The target is 2,3-dihydroxy-2,3-dihydro-p-cumate dehydrogenase.

Target sequence: MQLKGKTAIVTGCASGLGEASVRLYVENGARVAIFDMNDDRGGKLAEELGEAVIYRNVNVTDEAAVATAIEATVKSFGDIHICNNFAGIGSAAKTVGKGKAMPLADFKQVIDINLIGTFNVLRLVAQQMASQDPIDEDGQRGVIINTASIAAYEGQIGQAAYSASKGGVVGMTLPIARDLASLGIRVNTIVPGLIHTPLFDSLPEPAFKSLEASTLFPKRLGKPQEIAHLSKYIVENDYTNAECIRMDSGIRMQPR

Starting minibinder: DDDDDDDEEELRRLIRELGEEILENPDDEDERNSALIRLAFMIQDADSSGNPSTITPDTLDNLR

Structure prediction before any mutation:
């Protein structure tokens, strides 16, 4: 679909990868509802981008909050065509470290936000899309784009929870695309490698250089705009469905 | 408010300290680089979350 005149929901977008996609969508004539929990950053982004953007405080694991935010998006912008799920949390903990098992609650939290939260948003957005008229002769109603990680494929020591959550996002891509095919809704997953987001500026230069050296080509971290460009490509190329697309410079992570 | 600025400043200080401590590890370059990659994913996700970061003073023990 063409972005101009379309409405997107983007989760986890107050900074980083999600922010870059929001900016690119607005630049191309879309309207965006940003779902985040950081009121200061989310509010500032919406204020900066003007009437094309609304901000909603949303915990992606909260069914009622997501439903209410979708209703508010429809009230502001009408039909919803695009959903990007960027919201997530990081995790690093060994299964057993220093003689102690990883706290089960910490494992559950990663699953709840990264996997269950992604599914909760997409299921409710898909329900809204299903109630809308098709936008073209193919019967398309919308597109959903989830975010995994290369840790879903080459998880390292300490990434059991993170890799399980992101592996679940990869694993559910095809079944959900099959479920939603009769409704004209496409489902794809972006699989980022190392992307230079703002907090990386706090790393010592030798550490940052070491990260750059771990990539294949180009020999640098990705730009948030490069992930945003892939999001735009998935939206605009209607034949892209049920696929997980690695965007990682060819990195393959070592086991340790 | 000012508390949000202090929290981000503390997070940035912690990221710097974690990066420095990983660089000071013994001569196994592969293990050092892998620890940096794990930290990098936590940094990347911290930039994408409105929730409190999962990066803490104890994070170094989990990266090793």
């Amino acid at each position: 679909m063409q972005l101009k005149g379309k409405t997107a929901i983007v989760t986890g977008c107050a900074s980083g990868l999600g922010e870059a996609s929001v900016r690119l969508y607005v630049e191309n004539g879309a309207r965006v509802a940003i779902f985040d929990m950081n009121d200061d950053r989310g509010g500032k982004l919406a204020e900066e981008l003007g009437e094309a953007v609304i901000y909603r405080n949303v915990n992606v694991t909260d069914e009622a909050a997501v439903a209410t935010a979708i209703e508010a998006t429809v009230k502001s912008f009408g039909d919803i065509h695009i959903c990007n799920n960027f919201a997530g949390i990081g995790s690093a903990a060994k299964t057993v470290g220093k003689g102690k098992a990883m706290p089960l609650a910490d494992f559950k939290q990663v699953i709840d936000i990264n996997l269950i939260g992604t599914f909760n948003v997409l299921r409710l957005v898909a329900q809204q899309m299903a109630s809308q008229d098709p936008i073209d002769e193919d019967g398309q109603r919308g597109v959903i784009i989830n975010t995994a990680s290369i840790a879903a494929y080459e998880g390292q020591i300490g990434q059991a929870a993170y890799s399980a959550s992101k592996g679940g996002v990869v694993g559910m891509t095809l079944p959900i695309a099959r479920d939603l095919a009769s409704l004209g809704i496409r489902v794809n997953t972006i699989v980022p490698g190392l992307i230079h987001t703002p907090l990386f500026d706090s790393l010592p230069e030798p550490a940052f250089k070491s990260l750059e050296a771990s990539t294949l080509f180009p020999k640098r971290l990705g730009k948030p705009q490069e992930i945003a460009h892939l999001s735009k490509y998935i939206v605009e190329n209607d034949y892209t469905n049920a696929e997980c697309i690695r965007m990682d410079s060819g990195i393959r992570m070592q086991p340790r | 408010d000012d508390d949000d600025d202090d929290d981000e400043e503390e997070l940035r200080r912690l990221i710097r300290e974690l990066g420095e401590e990983i660089l000071e590890n013994p001569d196994d370059e592969d293990e050092r680089n892998s620890a940096l990659i794990r930290l990098a994913f936590m940094i990347q996700d911290a930039d994408s979350s409105g929730n409190p970061s999962t990066i803490t003073p104890d994070t170094l023990d989990n990266l090793r």

All structures and outcomes here are computed predictions, not experimental measurements.

## Trial 1: E31Y, S34K, D45N

The starting minibinder is the working design until a trial beats it. On its second helix, E31 forms a salt bridge with target R256, S34 hydrogen-bonds to target Q156 and R256, and D45 to target Y162. With E31Y, S34K and D45N, predicted binding is weaker. N45 keeps the aspartate's contacts, so the likelier cost is near R256, which loses its salt bridge and gains a positively charged neighbour in K34.

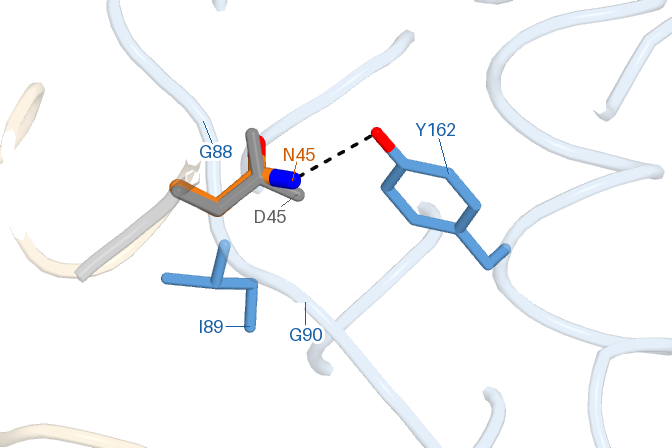
D45N beside target I89, G90 and Y162, with the old side chain gray, the new one orange and target residues blue. These views use one predicted model apiece and draw its polar contacts as dashes; the discussion ignores those that don't recur across predictions.

## Trial 2: R12I, I15L, L63H

In the binder's first helix, R12 hydrogen-bonds to target S202 and I15 rests against target L199, S202 and L203. L63, in the third helix, grazes target A92. The modelled interface deteriorates sharply. I12 cannot make the hydrogen bond, L15 misses L203, and binder N62 lets go of A92. Several losses probably add up.

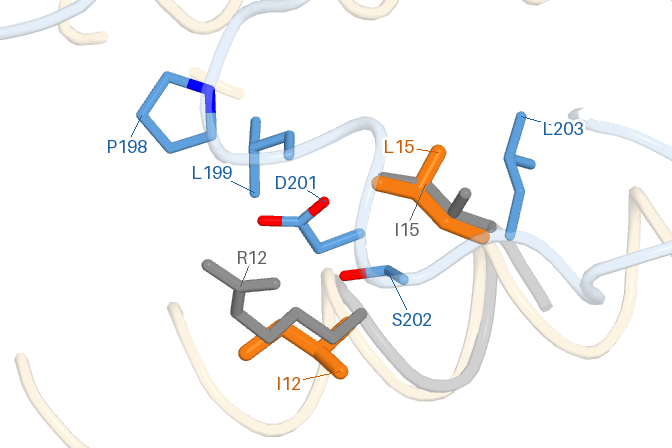
I15L and R12I with target L199, S202 and L203.

## Trial 3: I15Q, F41M

Binder I15 changes again, along with F41, which reaches from helix 2 to target I150, G193, L194 and M253. The pair underperforms in silico. Q15 trades its packing for a hydrogen bond to target S202, and M41 retains only M253. Reduced hydrophobic contact at both sites is a plausible cause.

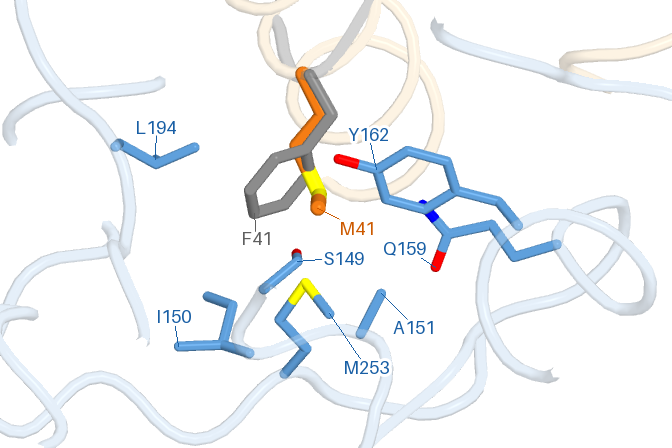
F41M among target I150, L194 and M253.

## Trial 4: E31D, L39A, I43M

Along binder helix 2, E31 pairs with target R256, L39 brushes target L203, and I43 sits against target L199, F200 and L203. Predicted affinity decreases greatly. D31 keeps the salt bridge and M43 the same partners, while A39 gives up a marginal contact. The contacts hardly explain so large a drop, though flexible methionine may fit less well than isoleucine.

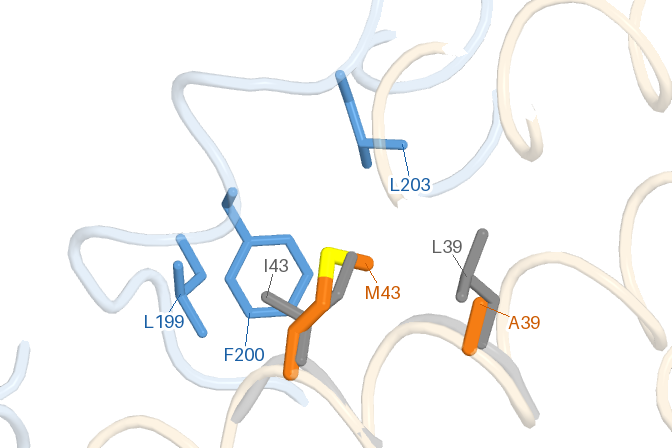
I43M and L39A with target L199, F200 and L203.

## Trial 5: I37F, S48K

Both binder residues make only light contact, I37 around target L211 and M253, and S48 around target S15 and F86. The variant is predicted to bind worse. F37 adds packing and K48 hydrogen-bonds to the F86 backbone, but the lysine lands near target K166. That repulsion, and the loss of binder E31's salt bridge, may outweigh the gains.

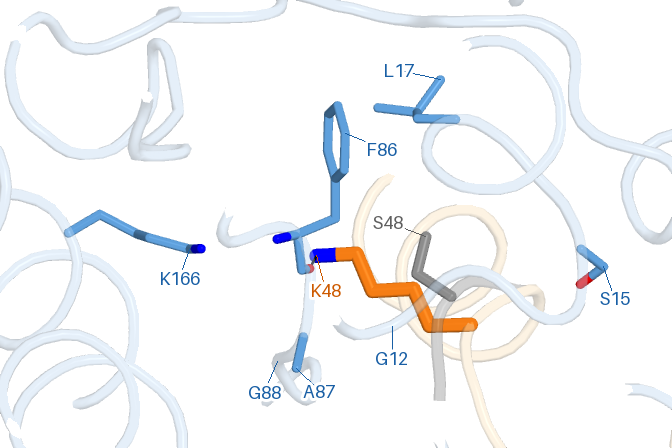
S48K near target F86, A87 and K166.

## Trial 6: D30Y, Q44G, D45F

Binder D30 skims target R256, Q44 hydrogen-bonds to the target backbone at G193 and I195, and D45 bonds to target Y162. Predicted binding is much weaker. Both new rings find contacts, but the hydrogen bonds from positions 44 and 45 disappear. Bulk seems a poor substitute for them, and glycine may also destabilize the helix.

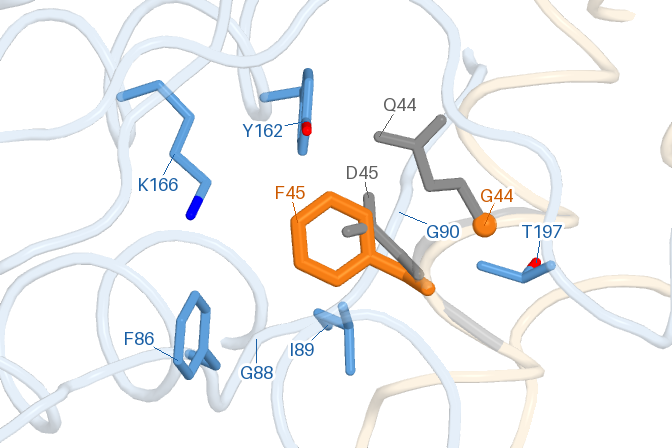
D45F and Q44G with target G88, Y162 and T197.

## Trial 7: D4Y, D30N, D47K

Binder D4 lies near the like-charged target D40, and D30 at the edge of target R256. Binder D47 hydrogen-bonds to target T197 and the L199 backbone. Predicted affinity is essentially unchanged, and the mutations are not kept. K47 retains only a backbone bond to target S15. Relief of the D40 repulsion and new contacts from binder E8 and S49 may compensate.

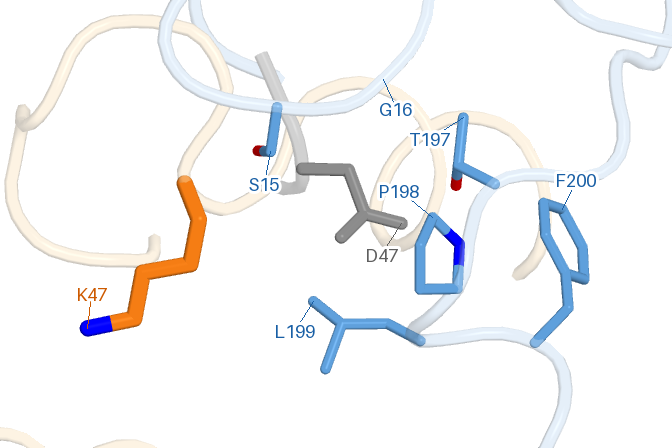
D47K beside target S15, T197, P198 and L199.

## Trial 8: R12L, Q44V

Two polar binder residues turn hydrophobic: R12, bonded to target S202, and Q44, bonded to target G193 and I195. The modelled interface deteriorates. L12 still touches target L199 and S202, and V44 meets target L17 and F200. Neither side chain can hydrogen-bond, which probably accounts for the decline.

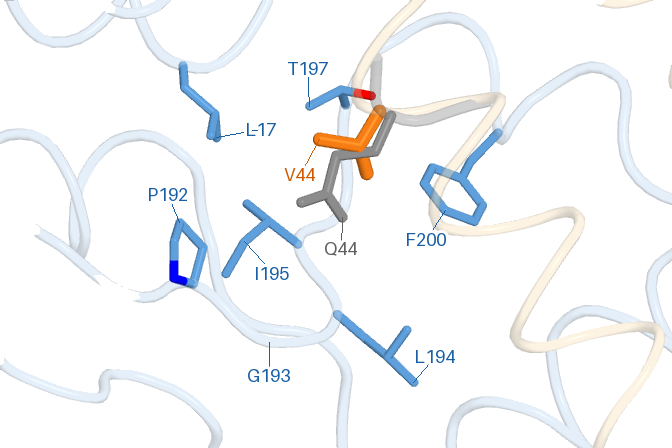
Q44V with target L17, G193, I195 and F200.

## Trial 9: R12A, E20K, I43R

These binder positions all face one stretch of the target: R12 at L199 and S202, E20 at P204, and I43 at L199, F200 and L203. The result is predicted to bind far worse. No reliable bound arrangement emerges, so there are no new contacts to read. Putting a charged arginine against a hydrophobic patch is a reasonable suspect.

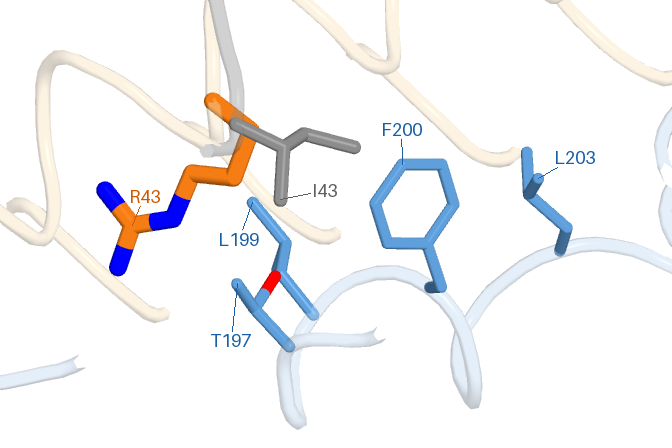
I43R with target L199, F200 and L203.

## Trial 10: D1S, F41L, N62E

Binder D1 has slight contact with target D40, F41 lies against target I150, G193, L194 and M253, and N62 bonds to the backbone of target A92. Predicted affinity increases, and this becomes the working design.

S1 makes no steady contact, L41 keeps L194 and M253, and E62 bonds to the backbone of target K94. New hydrogen bonds also link binder R38, G50 and D61 to target Q156, D36 and K94, respectively. The smaller leucine may let the binder settle more closely, but no single mutation can be credited.

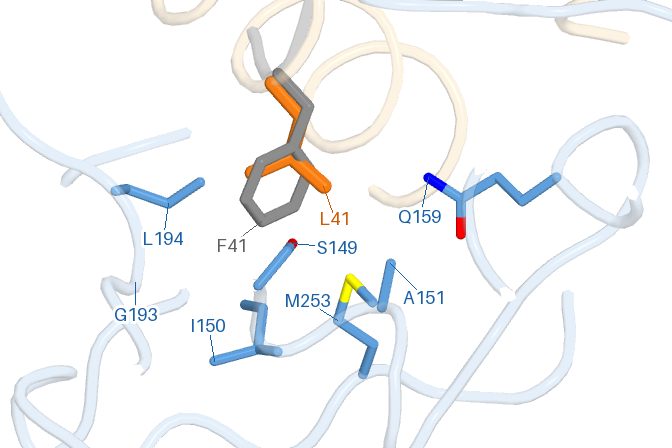
F41L among target I150, G193, L194 and M253.

## Trial 11: L39F, L41M, A46V

Binder L39 and A46 only graze target L203 and L199, respectively, while L41 contacts target L194 and M253. This set underperforms the new working design in silico. F39 and V46 firm up their contacts, but M41 exchanges L194 for target A151. Methionine also loses L194 in trial 3, suggesting that this contact matters.

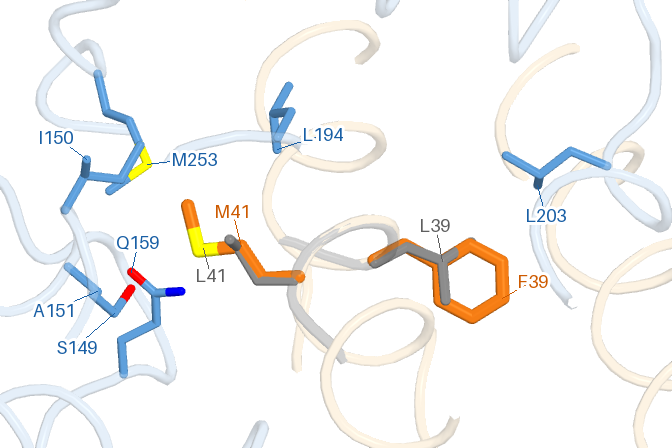
L41M and L39F with target A151, L194, L203 and M253.

## Trial 12: E20P, I43L

Binder E20 leans on target P204, and I43 on target L199, F200 and L203. Predicted binding is far weaker. Both replacements keep those partners, although binder E31 loses its salt bridge to target R256. Local contacts offer little explanation. Proline may distort helix 1, or leucine's different branching may fit poorly.

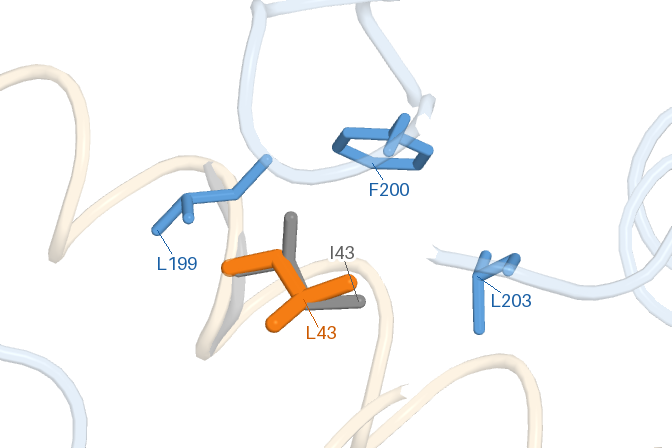
I43L against target L199, F200 and L203.

## Trial 13: D30E, A40Y, Q44N

Binder D30 is just within reach of target R256, A40 nestles against target F200 and L211, and Q44 bonds to target G193 and I195. Predicted affinity decreases steeply. Y40 takes over those backbone bonds, the shorter N44 scarcely reaches the target, and binder L41 loses target L194. The tyrosine probably crowds its neighbours, which E30's new contact with target Q254 seems unable to offset.

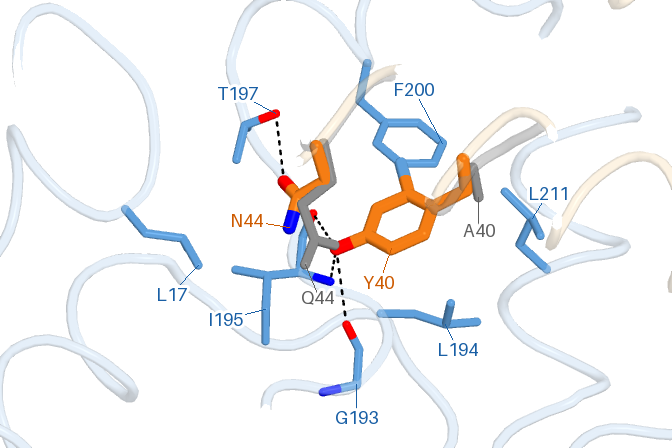
A40Y and Q44N with target G193, L194, I195 and F200.

## Trial 14: N51I, T54W

In the binder loop after helix 2, N51 and T54 both touch target I89, and T54 bonds to the backbone of target G90. The pair is predicted to bind worse. W54 covers I89 and G90 without that bond, I51 leaves I89, and binder S49 and G50 lose hydrogen bonds too. Small polar residues may be what holds this loop in position.

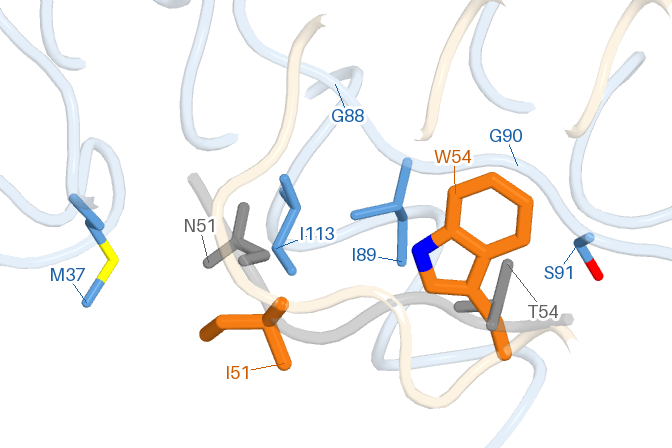
T54W and N51I near target M37, I89 and G90.

## Trial 15: E20D, Q44D

Two binder side chains are shortened: E20, on target P204, and Q44, bonded to target G193 and I195. Predicted binding is weaker. D20 nearly loses P204, while D44 bonds to target I195 and T197 but not G193. Every replacement tried at position 44 gives up its G193 bond, so glutamine's length and amide probably both count.

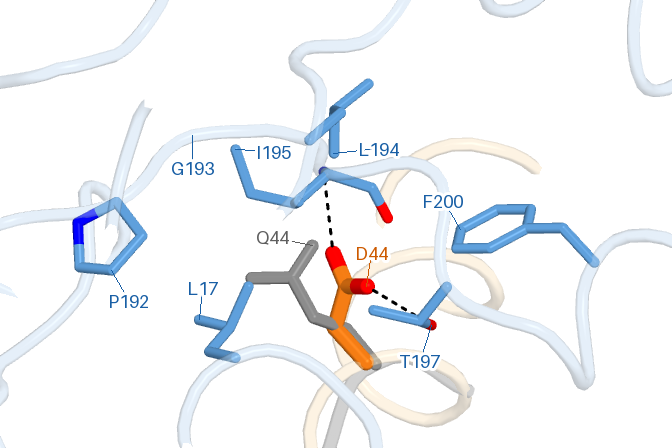
Q44D beside target G193, I195, T197 and F200.

## Trial 16: L36P, A40V, D47E

On binder helix 2, L36 contacts target A207 and L211, A40 faces target F200 and L211, and D47 bonds to target T197 and L199. The variant underperforms by a wide margin in silico, and its placement on the target is too uncertain to interpret. Proline may break the main binding helix, and valine may be too bulky at position 40.

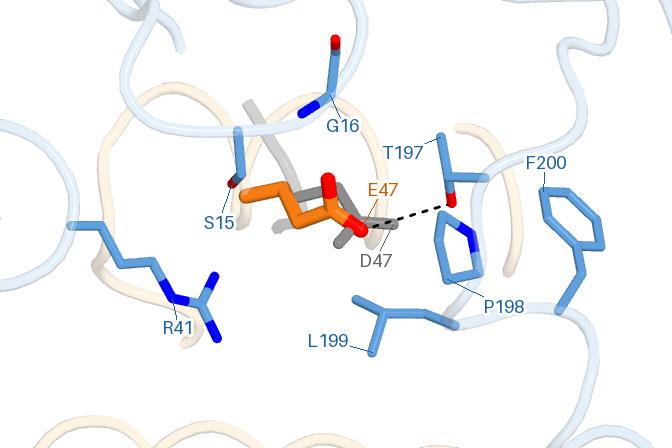
D47E with target S15, T197 and L199.

## Trial 17: I43Y, A46I

Binder I43 spans target L199, F200 and L203, while A46 lightly touches L199. Enlarging both makes the modelled interface deteriorate badly. Y43 loses L203, I46 only brushes target G88 and G90, and binder R38 loses its hydrogen bonds. The extra bulk may shift helix 2.

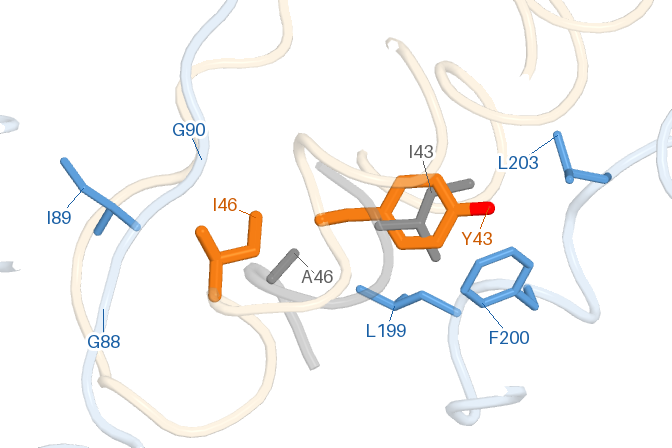
I43Y and A46I with target G88, G90, L199, F200 and L203.

## Trial 18: N33Q, D45E

Each mutation lengthens a binder side chain by one methylene. N33 hydrogen-bonds to target S210, while D45 touches target I89 and G90 and bonds to Y162. Predicted binding is stronger, and both mutations are kept.

Q33 bonds to the S210 backbone and reaches target S214. E45 preserves the Y162 bond and adds a salt bridge to target K166, although binder R38 loses its hydrogen bonds. Longer reach with the same chemistry is the likely benefit, but the two mutations are not tested separately.

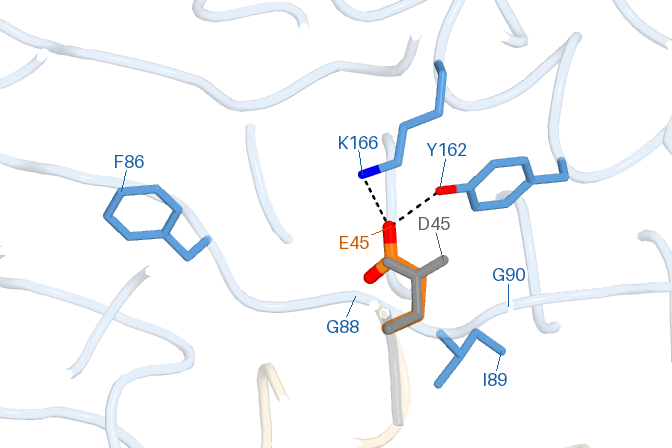
D45E with target G88, I89, G90, Y162 and K166.

## What this target wants

The best design overall comes from trial 18 and carries D1S, N33Q, F41L, D45E and N62E. It is predicted to bind better than the start, with a confidently modelled interface.

Final sequence: SDDDDDDEEELRRLIRELGEEILENPDDEDERQSALIRLALMIQEADSSGNPSTITPDTLDELR

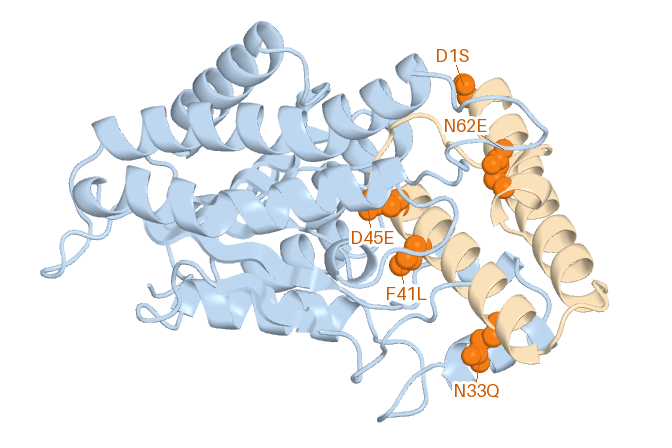
The final complex, with the target pale blue, the binder pale orange and the side chains that differ from the start as orange spheres.

Binder helix 2 carries most of the interface. Since mutations always come in groups, the preference at each position is an inference. The predictions favor compact hydrophobic residues: alanine at 40, leucine at 41 against target L194 and M253, and isoleucine at 43 against target L199, F200 and L203. Beside them, they favor polar side chains with enough reach: glutamine at 44 for the target backbone at G193 and I195, glutamate at 45 for target Y162 and K166, and glutamine at 33 for target S210. Binder R12, I15, N51, T54 and E62 provide support, while D47's side-chain contacts appear replaceable in at least one combination.

The predictions disfavor proline in the helices, extra bulk at 40, methionine at 41, every tested substitute at 43 and 44, and positive charge close to target K166 or R256.